Side-chain swaps in a minibinder against a CpXC domain-containing protein

The target was a CpXC domain-containing protein from Chloroflexineae.

Target sequence: MAISYQEQAELTCPSCGADFTAAIWLILDAQEQPAAVDDLRRGALNIVICPHCDSSGPAGAPLLFHDAQARRVIFAGAPGAAEHEVRDQARDLHAILVGAIPEDQRRPYLADVDIAQDVEGVAHMLRRMDRRRGAP

Starting binder sequence: SSSKKYKRNLRAYLLLEFISAELEEEIRKEASEIVEEYFSGKISLKELIEKFEKIKEKYEGRMKEESLAYFEYVLEQLEEILKEEEEEEQ

The predicted pose of the binder on its target:
């Protein structure tokens, strides 16, 4: 079972008002999806393009990041969400993440989720982690 | 800091939801009652940690090794959160 999780989100284009769907990463595992993690580092994760007017922008979704080698879990709530909505997002995505990891591979670090202000905050934390490991 | 308080509260929430799901049934029921008191505002984080330490003492010799490791880890993180709260109040 894959750890990373995409949703087919129904979106409304802020430029032209058209409705469309896009695949949005909600849970991202660093080992499964290195290209999407690179997109996250560059600020390009979940950039959607409206099929009607071609305008592009971030989808505004929550994100739960997981890296078993770094033993890290990082969460950012959807922009503009109320605190109770963010709490529900975090609980729901966290349960999906833990449930997707085979029971014999689960370790205590999974309990402790670092909270970022937003997706750029997640990217910042990843860049800090890269510097500690000497990543090119 | 409302941003720092928000992050601490959400971190604590997720720790408590995690441990409530991972403990053996007997221990989980007792721990869940304490967690509900905390979320309802009846007890402080400090009081929750004190009650969890008593659960640890009560069940330490009867917990599975994995359950004890999860419980001790969660307690350590909750203590760090409490320390951060107390430092901000100064």
């Amino acid at each position: 079972m894959a750890i990373s999780y995409q949703e087919q989100a129904e979106l409304t284009c802020p430029s032209c008002g058209a409705d469309f769907t896009a695949a949005i990463w909600l849970i991202l595992d660093a080992q499964e999806q290195p290209a999407a993690v690179d997109d996250l580092r560059r600020g390009a994760l979940n950039i959607v393009i409206c099929p009607h007017c071609d305008s592009s922008g971030p989808a505004g979704a929550p994100l739960l990041f997981h890296d078993a080698q770094a033993r890290r879990v990082i969460f950012a709530g959807a922009p503009g969400a109320a605190e109770h909505e963010v709490r529900d997002q975090a609980r729901d995505l966290h349960a999906i993440l833990v449930g997707a990891i085979p029971e014999d591979q689960r370790r205590p670090y999974l309990a402790d989720v670092d909270i970022a202000q937003d997706v750029e905050g997640v990217a910042h934390m990843l860049r800090r982690m890269d510097r500690r490991r000497g990543a090119p | 800091s409302s941003s720092k308080k928000y992050k601490r509260n959400l971190r604590a929430y997720l720790l408590l939801e995690f441990i409530s799901a991972e403990l053996e049934e007997e221990i989980r029921k007792e721990a869940s009652e304490i967690v509900e008191e905390y979320f309802s505002g009846k007890i402080s984080l400090k009081e929750l940690i004190e009650k969890f330490e008593k659960i640890k003492e009560k069940y330490e010799g009867r917990m599975k090794e994995e359950s004890l490791a999860y419980f001790e880890y969660v307690l350590e993180q909750l203590e760090e959160i409490l320390k951060e709260e107390e430092e901000e109040e100064q």

All structures and binding effects described here came from computation, and none was measured.

The first variant carried the binder swaps L14→V, L15→V and F18→V, and it scored far below the starting design, which served as the reference. On the binder's first helix, L14 had touched target A90 and V113, L15 had touched A111 and D112, and F18 had lain against H94, V98, L110 and A111. The variant could not be placed reliably. Valine is shorter and less comfortable in a helix, so both reach and helix stability may have suffered.

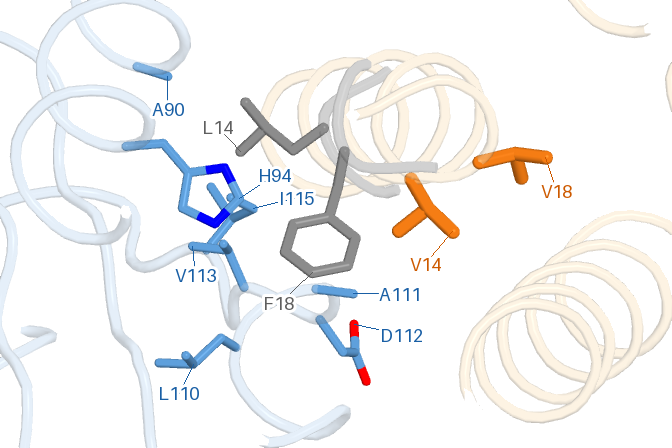
L14→V and F18→V overlaid on the reference pose near target A90, H94 and V113, with old side chains gray, new ones orange and target residues blue. Each close-up shows one of several predicted models, with close polar atoms joined by dashes; only those that persist from model to model count as bonds in the text.

With L10→E and F18→H, predicted binding was far weaker. Binder L10 had sat among target F75, R87 and I115, and no convincing bound arrangement emerged for the variant. Putting a charge into that largely greasy spot while making the ring at 18 more polar was probably costly.

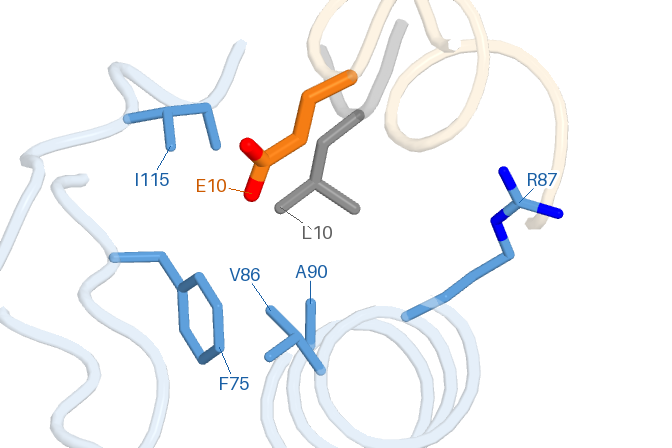
L10→E overlaid on the reference pose near target F75, R87 and I115.

L10→K, R11→F and F18→L together also scored far below the reference, leaving the binding mode uncertain. The swaps charged binder position 10, removed the arginine that had paired with target D112, and took away the ring at 18. Any of these could have been responsible.

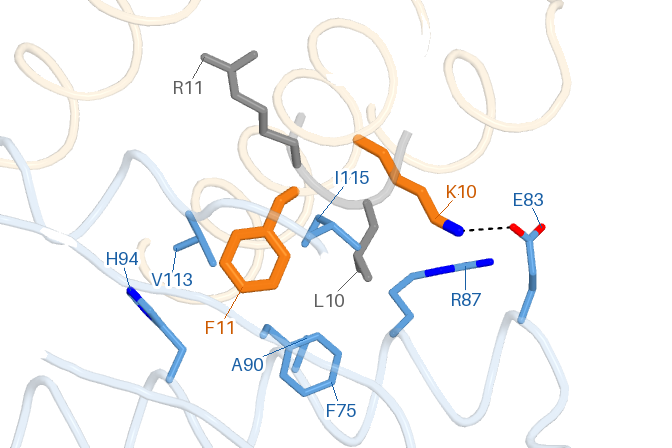
L10→K and R11→F with target F75, R87 and I115.

Next came Y6→F, K7→E and Y70→H, which strengthened predicted binding and became the reference. Binder F6 kept the tyrosine's contacts with target E83 and V86, while E7 stayed against I115 and added a hydrogen bond to Q117. On the fourth helix, H70 retained target P108 but lost R107. Binder R11 exchanged its salt bridge to target D112 for contact with I115, and binder Y73 gained a hydrogen bond to D112. The new hydrogen bonds may have helped, but no swap was isolated.

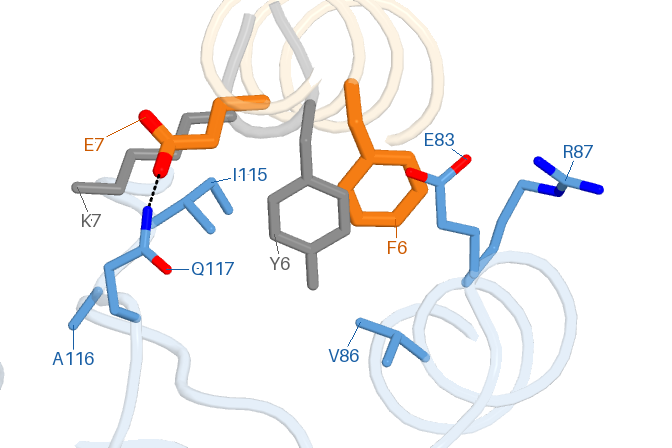
Y6→F and K7→E with target E83, V86, I115 and Q117.

A variant with F6→I and E7→S scored below this new reference. Binder I6 reached target E83 but no longer V86, and S7 kept I115 without bonding to Q117. Both smaller side chains seemed to fall short of useful partners.

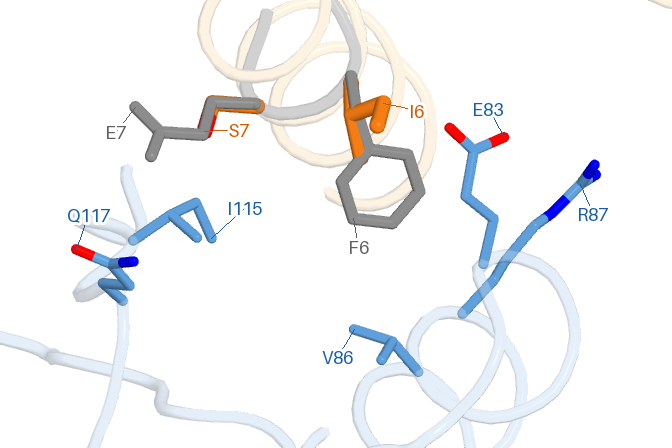
F6→I and E7→S beside target E83, V86, I115 and Q117.

S3→A, L10→M and Y73→N left predicted binding about unchanged and were not kept. Binder A3 lost the hydrogen bond to target Q117, while M10 occupied much the same site as leucine, gaining V86 and losing A90. Binder N73 gave up target D112 but hydrogen-bonded to the backbone of P108. Elsewhere, binder E22 paired with target R106 while approaching the like-charged E103. Gains and losses may have cancelled.

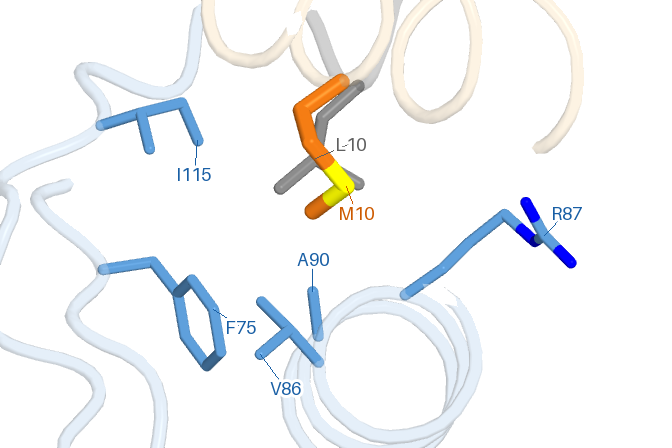
L10→M among target F75, V86, R87, A90 and I115.

Combining F6→Y with R11→E made predicted binding far weaker. Binder Y6 touched the same target residues as F6. E11 still met target I115, but it brought a negative charge close to D114, making repulsion the likelier explanation.

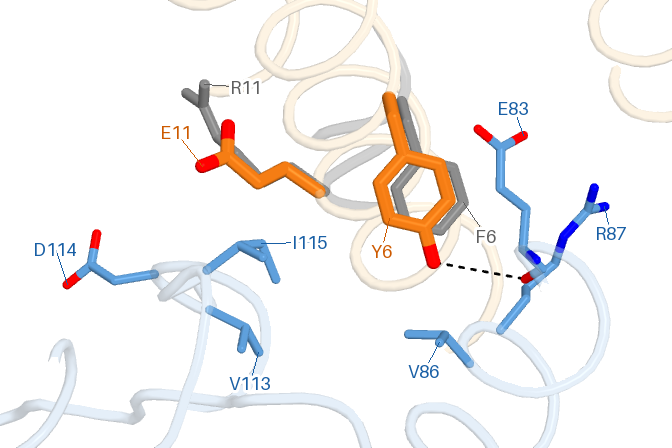
F6→Y and R11→E near target E83, V86, D114 and I115.

The swaps F6→Y and E7→K restored two starting residues and scored below the reference. Binder Y6 missed target V86 and K7 lost the hydrogen bond to Q117, although binder R11 regained its salt bridge to target D112. Since H70 remained, this suggested that F6, E7 or both had contributed to the earlier gain.

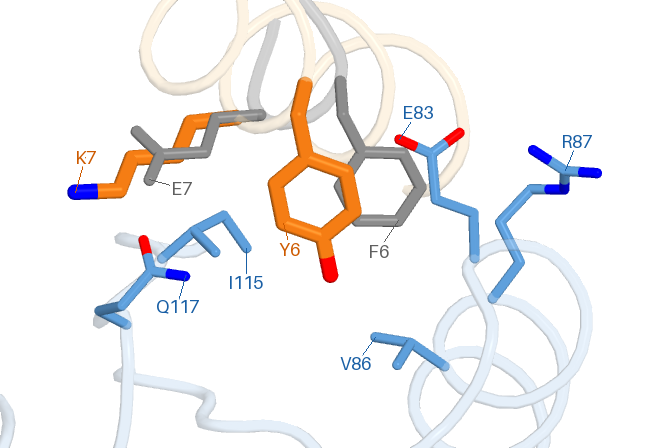
F6→Y and E7→K with target E83, V86, I115 and Q117.

Predicted binding was far weaker with F18→L, Y73→F and Q77→E, and no dependable complex was modelled. In the reference, binder F18 had covered target H94, V98 and A111, while Y73 and Q77 both met target D112. Leucine may have covered that patch poorly, and D112 stood to lose a hydrogen bond and gain an acidic neighbour.

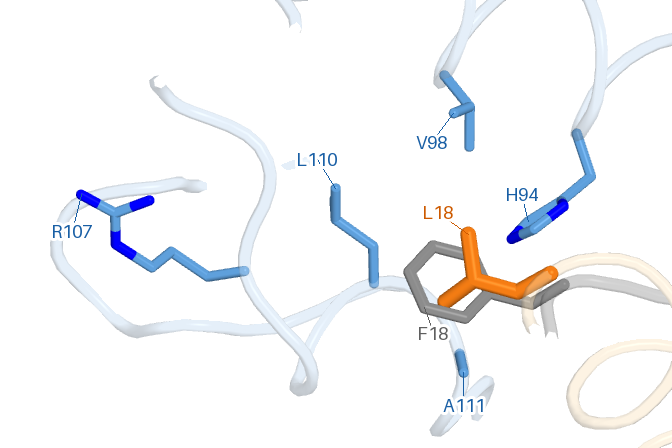
F18→L near target H94, V98 and A111.

R11→Y with Y13→D scored far below the reference too. Binder Y11 only grazed target A111, D112 and V113, losing the arginine's contact with I115. D13 formed a salt bridge with target R87 and stayed against R91, but binder S3, E7 and L15 each lost a contact. The new charge pair apparently could not offset the disturbance along the helix.

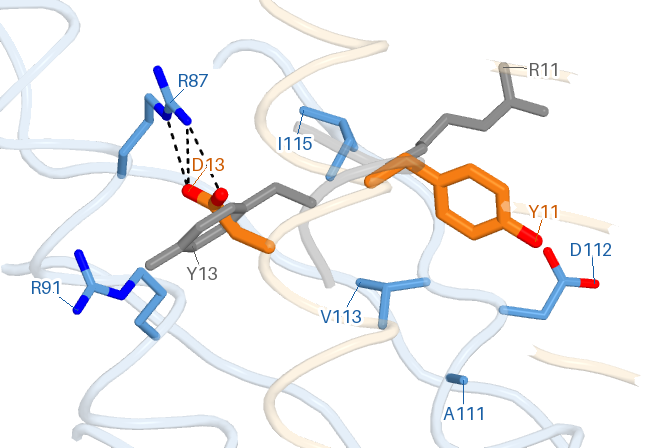
Y13→D and R11→Y with target R87, R91, D112 and I115.

The pair R11→L and F18→K gave far weaker predicted binding. With no trustworthy placement, there were no new contacts to interpret. Lysine was plausibly a poor match for the mostly nonpolar target patch around V98 and A111, though losing binder R11 may also have mattered.

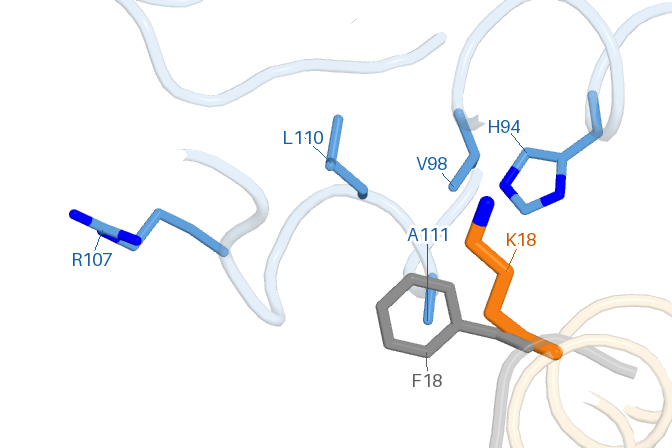
F18→K overlaid on the reference pose near target H94, V98 and A111.

A variant carrying E7→R and L14→Y fell far below the reference. Binder Y14 kept leucine's partners, added target I115 and hydrogen-bonded to the backbone of A90. However, neither binder R7 nor S3 hydrogen-bonded to target Q117, and binder L10 lost target R87. The larger ring may have shifted the helix, gaining local contacts at its neighbours' expense.

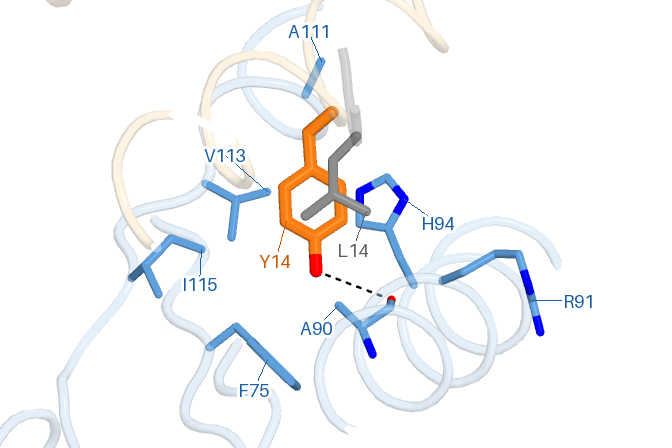
L14→Y among target A90, H94, V113 and I115.

With L10→M, R11→G and L14→F, predicted binding was again far weaker. Binder M10 stayed in leucine's site and F14 additionally reached target F75 and I115, but G11 made no lasting contact, and binder S3 and Q77 lost theirs. Methionine had appeared earlier without net harm, so suspicion fell on the helix-loosening glycine or the bulk at 14.

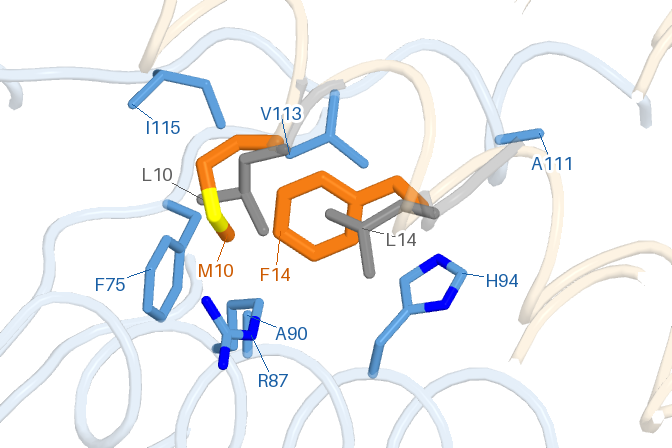
L14→F and L10→M with target F75, A90, H94 and I115.

F18→Y and Y73→F scored above the reference and were carried forward. Binder Y18 kept target H94, V98 and A111 and added L110. F73 lost the hydrogen bond to target D112 but lay against P108, Y109 and D112. Binder E22 also paired with target R106 and H70 reached R107, while S3 let go of Q117. Broader coverage of this target loop may have explained the gain. Y73→F had also been in the poorly scoring variant with F18→L and Q77→E, suggesting that those companions had driven the loss.

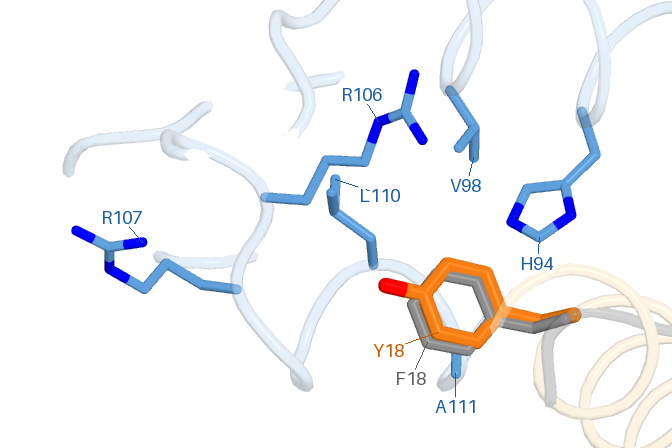
F18→Y with target H94, V98, L110 and A111.

Adding Y13→L and F71→L strengthened predicted binding further, and this variant became the reference. Binder L13 touched target R87 and R91 as tyrosine had, while binder L14 and E17 gained contact with R91. Position 71 made no persistent target contact before or after. A smaller residue at 13 may have let the helix settle against the arginines, but a change within the binder's own fold was also possible.

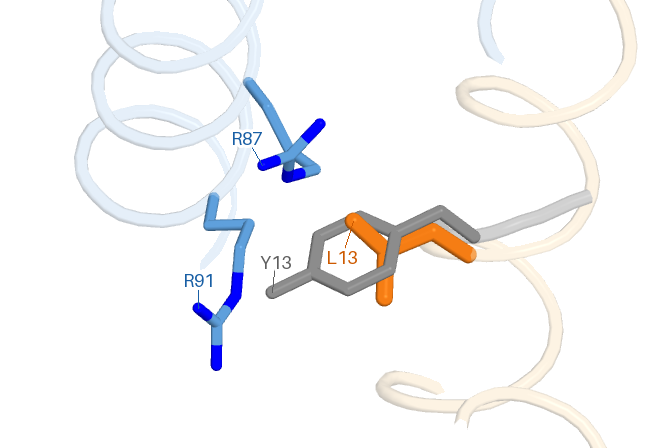
Y13→L beside target R87 and R91.

F6→W with F73→N scored below that reference. Binder W6 added target R87 to E83 and V86. N73 hydrogen-bonded to target D112 and the backbone of P108 but lost Y109. Those polar bonds may have been worth less than the ring's coverage, or tryptophan may have fitted awkwardly; the contacts did not settle it.

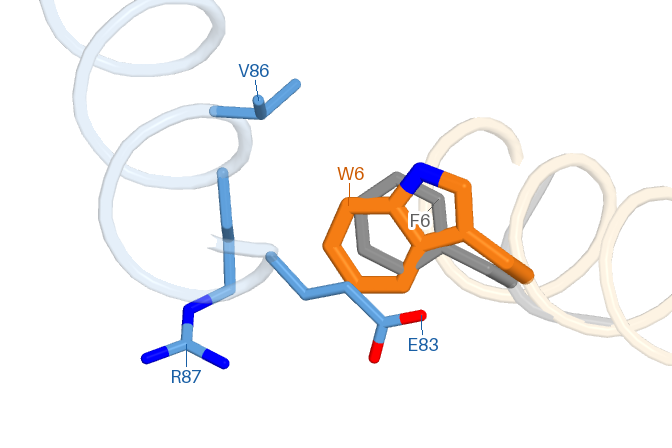
F6→W with target E83, V86 and R87.

Predicted binding weakened with E22→F, E25→K and H70→Q. Binder F22 lost the salt bridge to target R106 and found no stable replacement, while position 25 stayed out of contact. Q70 kept target P108 but dropped R106 and R107, and binder Y18 lost target L110. A looser hold on this arginine-bearing loop was the likely cause.

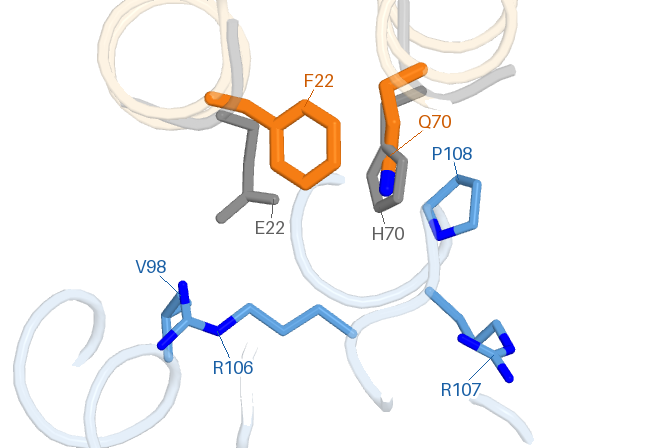
H70→Q and E22→F near target R106, R107 and P108.

E17→D and I49→V scored about level with the reference and were not adopted. Binder D17 preserved the salt bridge to target R91 with less side-chain contact, position 49 remained off the interface, and binder Y18 gained a hydrogen bond to the backbone of target R107. Charge seemed to matter more than length at 17.

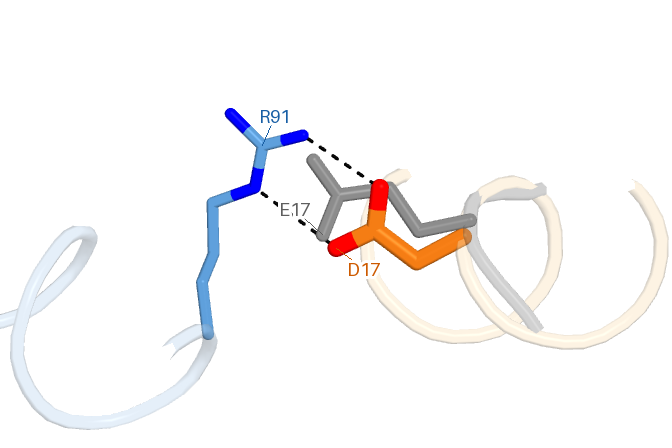
E17→D beside target R91.

The best design overall carried Y6→F, K7→E, Y13→L, F18→Y, Y70→H, F71→L and Y73→F. It scored far above the start, with a confidently modelled interface.

Final binder sequence: SSSKKFERNLRALLLLEYISAELEEEIRKEASEIVEEYFSGKISLKELIEKFEKIKEKYEGRMKEESLAHLEFVLEQLEEILKEEEEEEQ

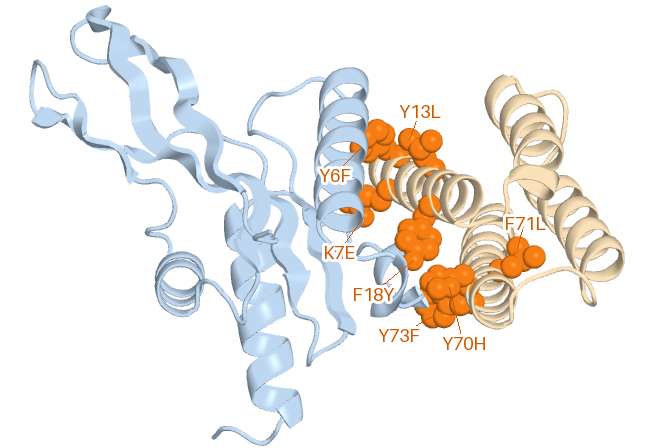
The final complex, with the target pale blue, the binder pale orange and side chains that differ from the start shown as orange spheres.

Taken together, the predictions favored a largely nonpolar face on the binder's first helix: phenylalanine at 6 against target E83 and V86, leucine or perhaps methionine at 10 against F75 and I115, leucine at 14 against A90 and V113, and tyrosine or phenylalanine at 18 over H94, V98 and A111. Around that face, they favored binder E7 and R11 beside target I115, L13 against target R87 and R91, and acidic residues at 17 and 22 for target R91 and R106. On the fourth helix, binder H70 and F73 covered the target stretch from R106 to Y109, with neutral Q77 beside target D112.

The predictions disfavored variants with charge at binder position 10, replacement of R11, valine or an aromatic ring at 14, or a smaller or charged residue at 18. New acidic residues facing target D112 or D114 also accompanied large losses. Since every variant combined swaps, these single-position preferences remained inferences.